Successive replacements in a nanobody against 4-amino-4-deoxychorismate mutase

The target is 4-amino-4-deoxychorismate mutase from Actinomycetes, and the binder is a nanobody of 118 residues. The structures and the binding outcomes below are all computed, not measured, and any of them may be mistaken. Residues are numbered sequentially along each chain.

Target sequence: MATTEPNRSEPEQQLAALRAELDALDEQLLDVVRRRVEVCVRIAHHKSAHGVPMMQPHRIGVVHERAARYGERHGVDREFLRRLYDLIIEETCRVEDLVMGNTPAH

Starting nanobody: QVQLVQSGGGLVQAGGSLRLSCAASVRVSSLIAAGWYRQAPGKQRELVADIFSSGILLYADSGKGRFTISRDNAKNTVYLQMNRLKPEDTAVYYCHALNLSGRPELAWGQGTQVTVSS

Predicted starting complex, target first:
Amino acid sequence: MATTEPNRSEPEQQLAALRAELDALDEQLLDVVRRRVEVCVRIAHHKSAHGVPMMQPHRIGVVHERAARYGERHGVDREFLRRLYDLIIEETCRVEDLVMGNTPAH
Amino acid sequence: QVQLVQSGGGLVQAGGSLRLSCAASVRVSSLIAAGWYRQAPGKQRELVADIFSSGILLYADSGKGRFTISRDNAKNTVYLQMNRLKPEDTAVYYCHALNLSGRPELAWGQGTQVTVSS
């Protein structure tokens, strides 16, 4: 006995499952970004409390080099990781500026 | 625009306790960080405690073990419980909140005086 109304096809079910997997990975990525920002806030407090300058040019280079080496080891495009970390560093600087530079003074 | 309204504070004898409250105009769980700074006369404003959206807590050494930060998401309020108060805790306490959604903003409350007498 054959049915004339097919269920969702195997390719459609497989695509839906892959999209669900991507969605779960994206949630993890977003959570890690949030937690990274929280660490940046803690770093800004430390710099403020100990008179450490906000700008750390050596650290920027270290972070970029680490990302590049990761890409080489694991097959992730180097230019993509460089651009990703440009955005991350920009946000880090903005967060640190807000924390370190916006304490009311009298 | 995040509005922060503080309550609590006042005069207390050394060894006493106070609880500071800071009510926010937004969900406190949506703020990446919220907490307190304090400023004694002639000194720079210094961190006292922060609570992060993830629930991680940060305490300055000066109040560690004596102060507890917490939040009540239903009331949109952050609390600082201060126990075993010392005269050196005398300061104006300012709550603050870091909102990174939309236009980034570090908001401050109006300040509340805490005075600890010997």

The site on the target is mostly helical. One stretch runs from Arg34 to His50 and a second from Glu91 to Asn102, with a short loop after it that includes Thr103, Pro104 and His106. The surface is rich in arginine and histidine, with Glu38 as an acidic point and Val37, Val41, Val95 and Leu98 as apolar ground. In the starting model the binder's CDR2 covers the first helix: its Asp50 hydrogen-bonds to the target's His45, Phe52 lies against Glu38, Val41 and Arg42, and Ser53 and Ser54 both bond to Glu38. CDR1 adds Ile32, and CDR3 reaches the second helix through several leucines. Each round below starts from the running best, which is at first this design.

The first round makes the replacement leucine 98 to alanine, in CDR3. It is flagged as a possible affinity loss, and the running best stands. In the running best, the binder's Leu98 rests on the target's Val41 and Leu98. The variant has no reliably modelled pose, so its new contacts cannot be read. Alanine is much smaller, and probably leaves part of this apolar contact unfilled.

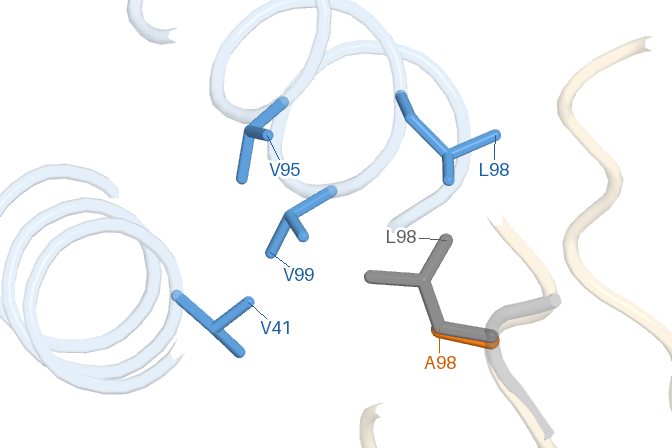
Leucine 98 to alanine on the binder, with the old side chain in gray, the new one in orange and the target's Val41, Val95, Leu98 and Val99 in blue. Only one of the repeated predictions is pictured each time, with dashes for its possible hydrogen bonds; the text counts only contacts that most of the models share.

The second round turns to CDR2, with serine 54 to tryptophan. With tryptophan in place, the target is predicted to be engaged far worse than by the running best, which is kept. Ser54 hydrogen-bonds to the target's Glu38 through both its side chain and its backbone. The model does not settle on a pose for the variant. A likely reason is size, since a large ring replaces a small hydroxyl group.

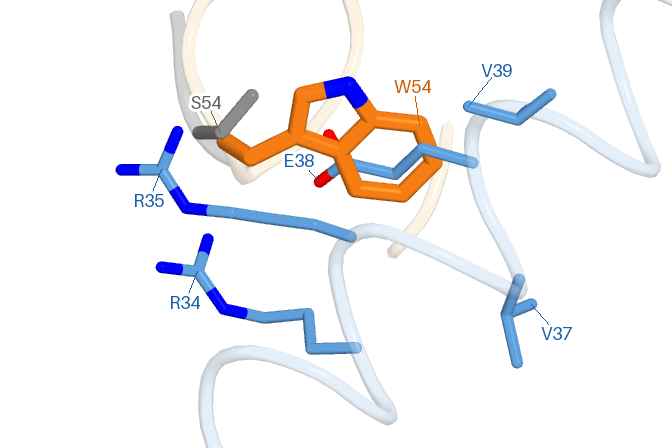
Serine 54 to tryptophan, laid onto the earlier design's pose, near the target's Arg34, Arg35, Val37, Glu38 and Val39.

The third round makes the replacement isoleucine 32 to phenylalanine, in CDR1. With phenylalanine, the hold of the binder on the target is predicted to loosen, and the replacement is dropped. Ile32 sits against the target's Val37 and Glu38. What phenylalanine does there is unclear, because its pose is not trustworthy, but the ring may be too large for the space that isoleucine fills.

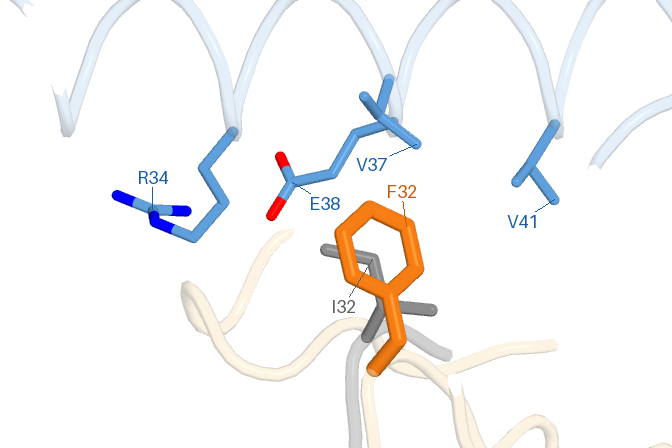
Isoleucine 32 to phenylalanine, with the target's Arg34, Val37, Glu38 and Val41.

The fourth round stays at this position, with isoleucine 32 to tryptophan. The prediction is a possible affinity loss, and a large one, so the running best is unchanged. The same contacts with Val37 and Glu38 are at stake, and again no dependable pose is available. Tryptophan is larger still than phenylalanine, which fits the suggestion that bulk is the difficulty.

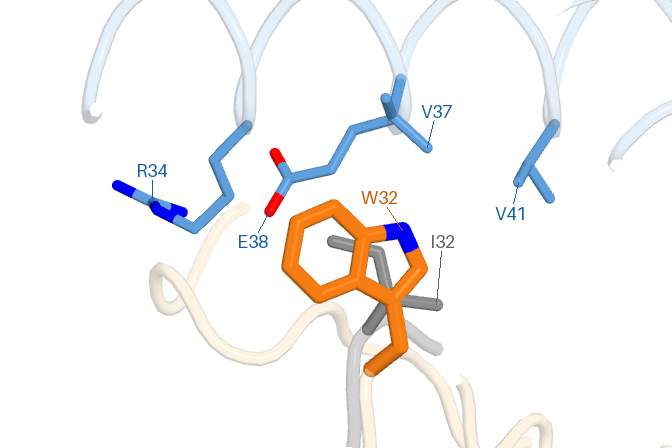
Isoleucine 32 to tryptophan, with the target's Arg34, Val37, Glu38 and Val41.

The fifth round makes the replacement isoleucine 32 to leucine. With leucine in place, the target is predicted to be engaged about as well as by the running best, and the replacement is not carried forward. Leucine keeps the contacts with the target's Val37 and Glu38, as might be expected of a side chain of equal size and similar character. Elsewhere the binder's Gln44 now touches His106 and its Leu106 touches the target's Leu98, with no predicted benefit overall.

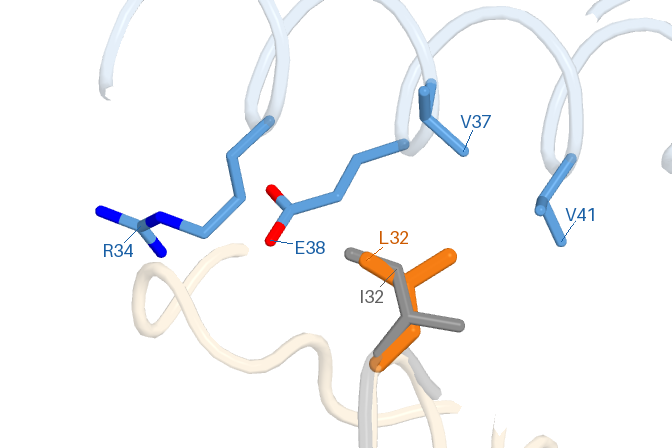
Isoleucine 32 to leucine, with the target's Arg34, Val37, Glu38 and Val41.

The sixth round combines two replacements, isoleucine 32 to tyrosine in CDR1 and leucine 106 to phenylalanine in CDR3. With the pair, the binder's hold is predicted to loosen greatly, and neither is kept. Ile32 contacts Val37 and Glu38, while the binder's Leu106 lies against the target's Asn102. The variant's pose is too uncertain to show what replaces these contacts. Both new side chains are larger aromatics, which may crowd the interface, but the round cannot divide the loss between them.

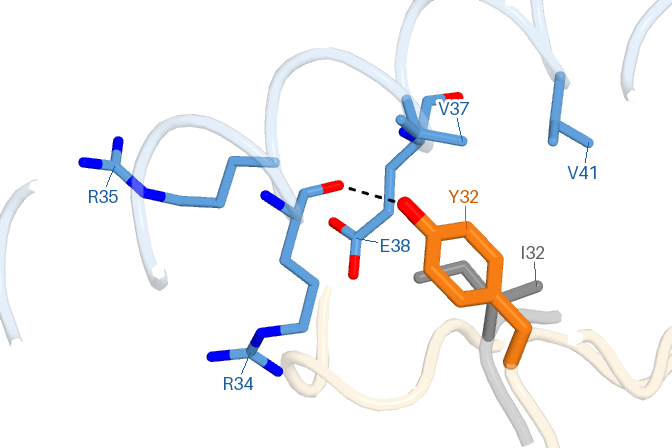
Isoleucine 32 to tyrosine, with the target's Arg34, Arg35, Val37, Glu38 and Val41.

The seventh round makes the replacement leucine 100 to tyrosine, in CDR3. It is flagged as a possible affinity loss, and the running best stays. Leu100 rests on the target's Val95, an apolar contact between two aliphatic side chains. The model offers no firm pose for tyrosine, whose larger and more polar side chain is probably a poorer match for the valine.

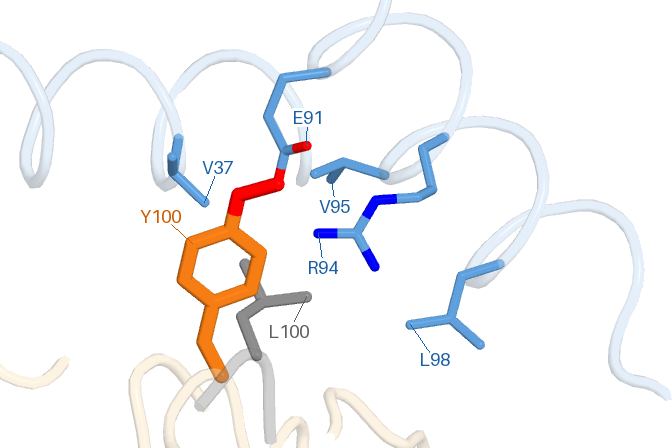
Leucine 100 to tyrosine, with the target's Val37, Glu91, Arg94, Val95 and Leu98.

The eighth round pairs leucine 58 to methionine in CDR2 with leucine 100 to aspartate in CDR3. With both in place, the target is predicted to be engaged worse than by the running best, and the pair is set aside. Leu58 lies on the target's Arg42, and Leu100 on Val95. No new contacts can be read with confidence. A charged aspartate is expected to suit an apolar valine badly, although the share of methionine 58 in the loss remains unknown.

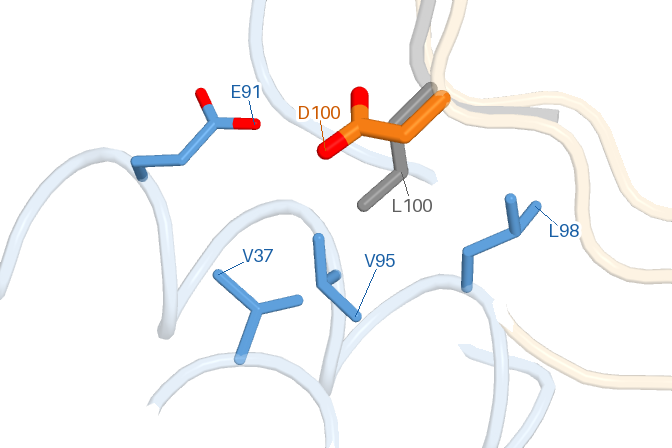
Leucine 100 to aspartate, with the target's Val37, Glu91, Val95 and Leu98.

The ninth round makes the replacement serine 53 to lysine, in CDR2. With lysine, the hold on the target is predicted to loosen greatly, and serine is retained. Ser53 hydrogen-bonds to the target's Arg34 and Glu38 through its side chain, and to Glu38 again through its backbone. The variant's own contacts are not resolved. Lysine's positive charge could suit Glu38, but it would probably be repelled by Arg34.

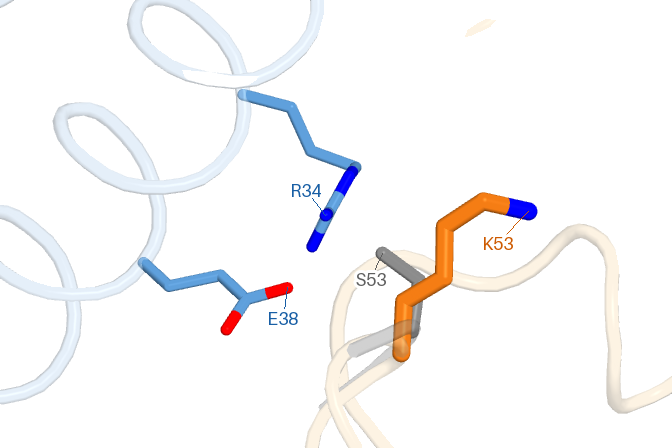
Serine 53 to lysine, with the target's Arg34 and Glu38.

The tenth round makes the replacement phenylalanine 52 to arginine, also in CDR2. A possible affinity loss is predicted, again a large one, and the running best is untouched. Phe52 spreads over the target's Glu38, Val41 and Arg42. Arginine has no reliable pose here. It gives up the aromatic ring that covers Val41 and brings a positive charge towards Arg42, which probably outweighs any attraction to Glu38.

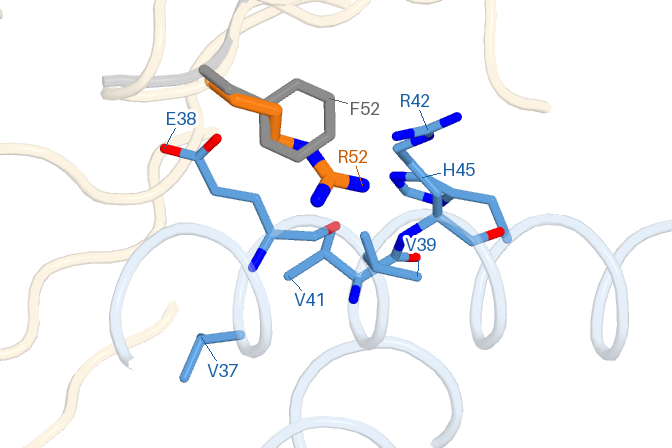
Phenylalanine 52 to arginine, laid onto the earlier design's pose, near the target's Val37, Glu38, Val39, Val41, Arg42 and His45.

The eleventh round makes the replacement leucine 58 to tyrosine, in CDR2. With tyrosine in place, the target is predicted to be engaged better than by the running best, and this variant becomes the new running best. Leu58 had rested on the target's Arg42, whereas Tyr58 shows no steady contact with the target in this model. The contacts therefore do not explain the gain.

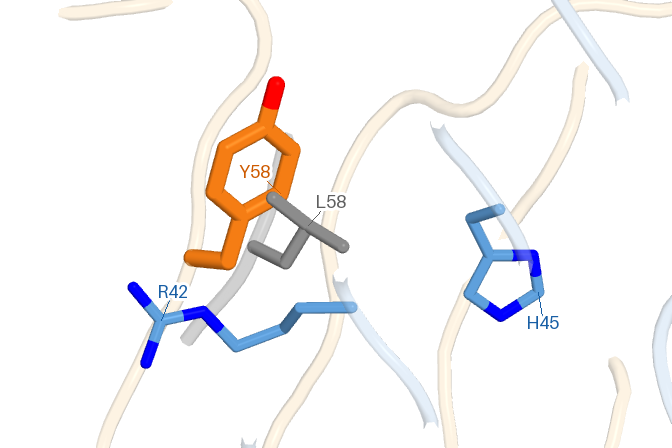
Leucine 58 to tyrosine, with the target's Arg42 and His45.

The twelfth round, now built on Tyr58, combines aspartate 50 to tyrosine and serine 54 to arginine, both in CDR2. With the pair, the binder's hold is predicted to loosen greatly, and both are rejected. In this running best Asp50 makes only slight contact with the target's His45, while Ser54 touches Arg35 and keeps its side-chain and backbone hydrogen bonds to Glu38. The variant's pose is unreliable. The pair removes a negative charge and adds a positive one beside an arginine-rich helix, a plausible cause of the loss, though the two effects are not separated.

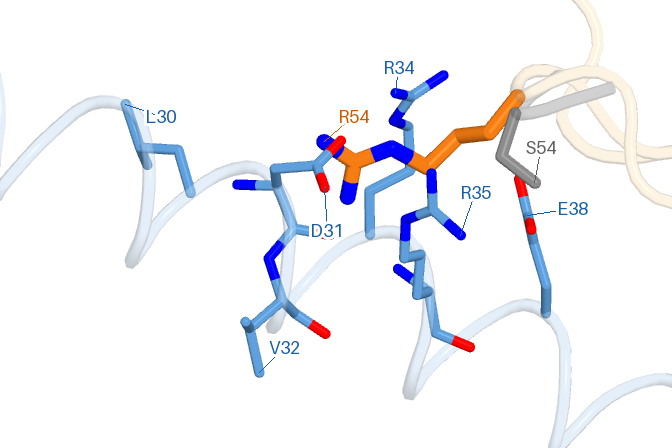
Serine 54 to arginine, laid onto the earlier design's pose, near the target's Leu30, Asp31, Val32, Arg34, Arg35 and Glu38.

The thirteenth round pairs glycine 102 to asparagine with leucine 106 to glutamate, both in CDR3. It is flagged as a possible affinity gain, and both replacements are carried forward in a new running best. The binder's residue 102 has no steady contact with the target before or after. At 106, leucine's contact with the target's Asn102 gives way to a hydrogen bond from glutamate, as suits two polar side chains. Elsewhere Tyr58 now rests on Arg42 and His45, and the binder's Glu105 forms a salt bridge with Arg94, while Tyr37 loses its contacts with His45 and Ser53 loses a backbone bond to Arg34. Which replacement brings the predicted gain is not shown.

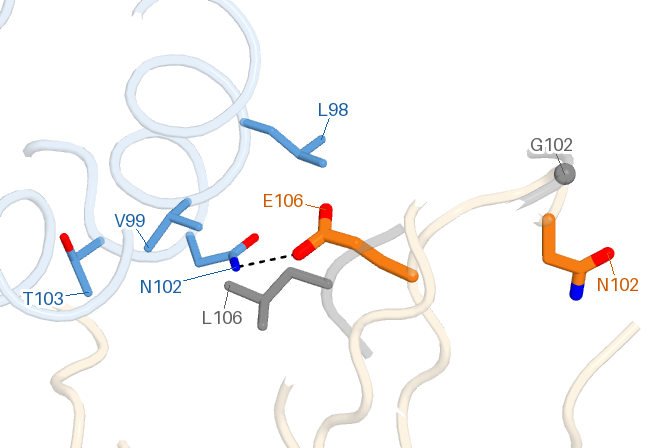
Leucine 106 to glutamate and glycine 102 to asparagine, with the target's Leu98, Val99, Asn102 and Thr103.

The fourteenth round makes the replacement aspartate 50 to proline, in CDR2. With proline in place, the target is predicted to be engaged far worse than by the running best, and aspartate stays. Asp50 hydrogen-bonds to the target's His45. Proline's side chain cannot form such a bond and scarcely meets the histidine, and Tyr58 also loses its contacts with Arg42 and His45. The loss of that polar, charged group is the likely reason.

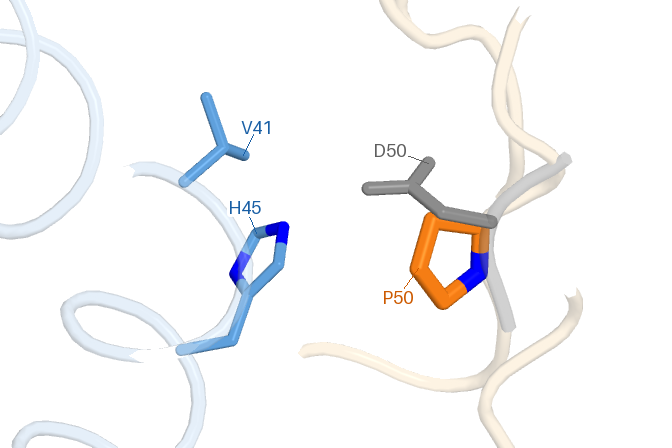
Aspartate 50 to proline, with the target's Val41 and His45.

The fifteenth round makes the replacement tyrosine 58 to aspartate. With aspartate, the hold of the binder on the target is predicted to loosen, and Tyr58 is kept. Tyrosine lies against Arg42 and His45, but aspartate only grazes them, despite a charge that should suit arginine. The smaller side chain probably covers too little of the surface. A new contact between the binder's Leu98 and the target's Leu98 does not make up for this in the prediction.

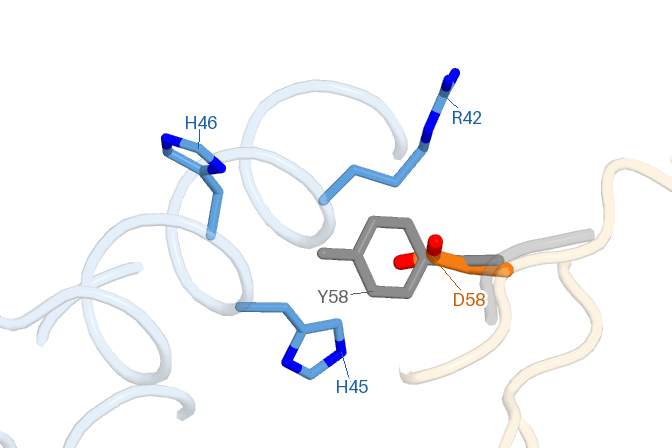
Tyrosine 58 to aspartate, with the target's Arg42, His45 and His46.

The sixteenth round combines aspartate 50 to threonine in CDR2 with glutamate 106 to arginine in CDR3. A possible affinity loss is predicted, a large one, and neither is adopted. The listed contacts do not account for it: Thr50 keeps a hydrogen bond to His45, Arg106 bonds to the backbone of Val99 and touches Val99 and Asn102, and Trp108 gains a contact with Pro104. Both replacements do remove a negative charge facing a site rich in arginine and histidine, which may matter more than the contacts gained.

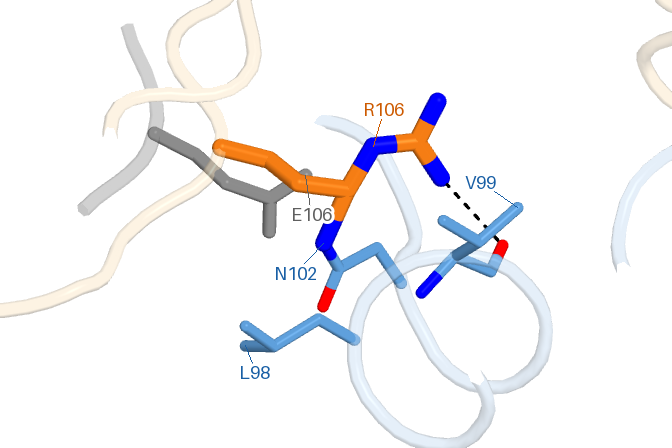
Glutamate 106 to arginine, with the target's Leu98, Val99 and Asn102.

The seventeenth round pairs tyrosine 58 to histidine with leucine 98 to lysine. With both in place, the target is predicted to be engaged far worse than by the running best, which remains as it was. Tyr58 covers Arg42 and His45, and the binder's Leu98 lightly meets the target's Val41, Leu98 and Val99. The variant's pose is not dependable. Lysine's charge is probably unwelcome on that apolar patch, but the part played by histidine cannot be told apart.

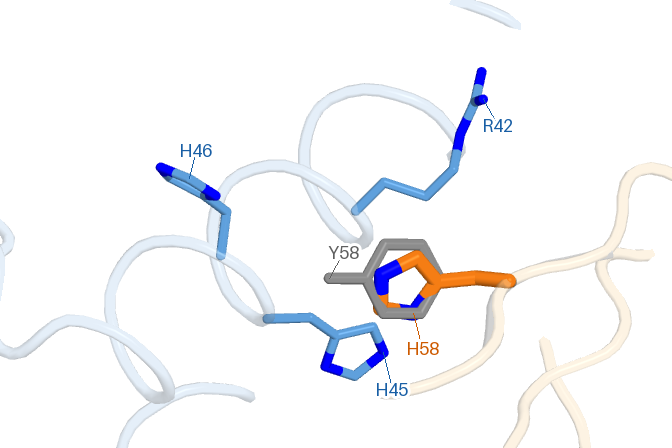
Tyrosine 58 to histidine, laid onto the earlier design's pose, near the target's Arg42, His45 and His46.

The eighteenth round makes the replacement isoleucine 32 to leucine, now alongside Tyr58, Asn102 and Glu106. With leucine, the hold on the target is predicted to tighten, and the variant becomes the running best. Ile32 touches Arg34, Val37 and Glu38, whereas Leu32 is listed against Glu38 alone. The contacts do not explain the gain, and the same replacement made no clear difference in the starting design, so its effect seems to depend on its surroundings.

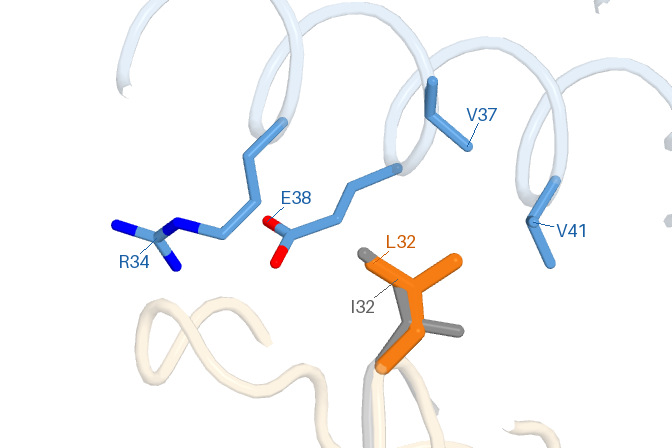
Isoleucine 32 to leucine, with the target's Arg34, Val37, Glu38 and Val41.

This last variant is the best design overall, and is predicted to bind far better than the starting nanobody. It carries leucine 32, tyrosine 58, asparagine 102 and glutamate 106, and its modelled interface is of moderate confidence.

Final nanobody: QVQLVQSGGGLVQAGGSLRLSCAASVRVSSLLAAGWYRQAPGKQRELVADIFSSGILYYADSGKGRFTISRDNAKNTVYLQMNRLKPEDTAVYYCHALNLSNRPEEAWGQGTQVTVSS

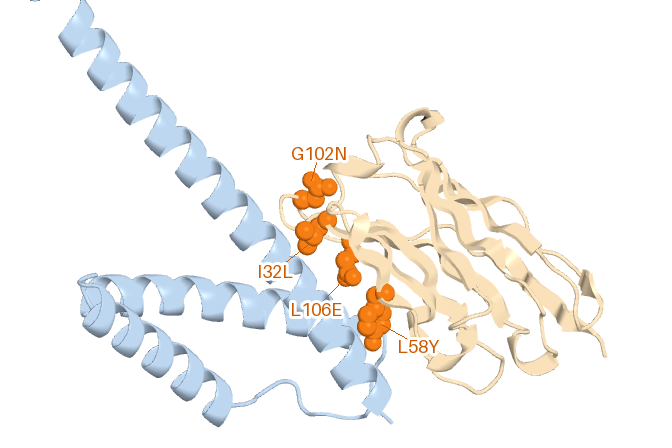
The whole final complex, with the target in pale blue, the binder in pale orange and the side chains that differ from the start as orange spheres.

Taken together, the predictions favor a binder whose CDR2 carries much of the interface. Position 50 should keep its aspartate facing His45, since every round that replaces it is predicted to lose heavily, although only proline is tried alone. Position 52 favors an aromatic side chain over Val41 and Arg42, and positions 53 and 54 favor small serines that bond to Glu38. Lysine at 53 and tryptophan at 54 are each predicted to be much worse, and arginine at 54 fares no better in a pair. Position 58 favors tyrosine over leucine and aspartate, while methionine and histidine are seen only in losing pairs.

In CDR1, position 32 favors a mid-sized aliphatic side chain, with leucine preferred in the final setting, and aromatic rings are best avoided. In CDR3, positions 98 and 100 favor leucine against the apolar parts of the helices, and shortening it at 98 or adding polarity at 100 is predicted to cost affinity. Position 106 appears to favor glutamate, which can bond to the target's Asn102, but it is only ever changed in pairs, so this lesson is weaker, as is any value of asparagine 102. More broadly, acidic groups seem to suit this basic surface, as in the modelled salt bridge from the binder's Glu105 to Arg94, and added positive charge is best avoided. The binder's own Arg103 sits close to Arg94 in the final model, a like-charge contact that no round tests.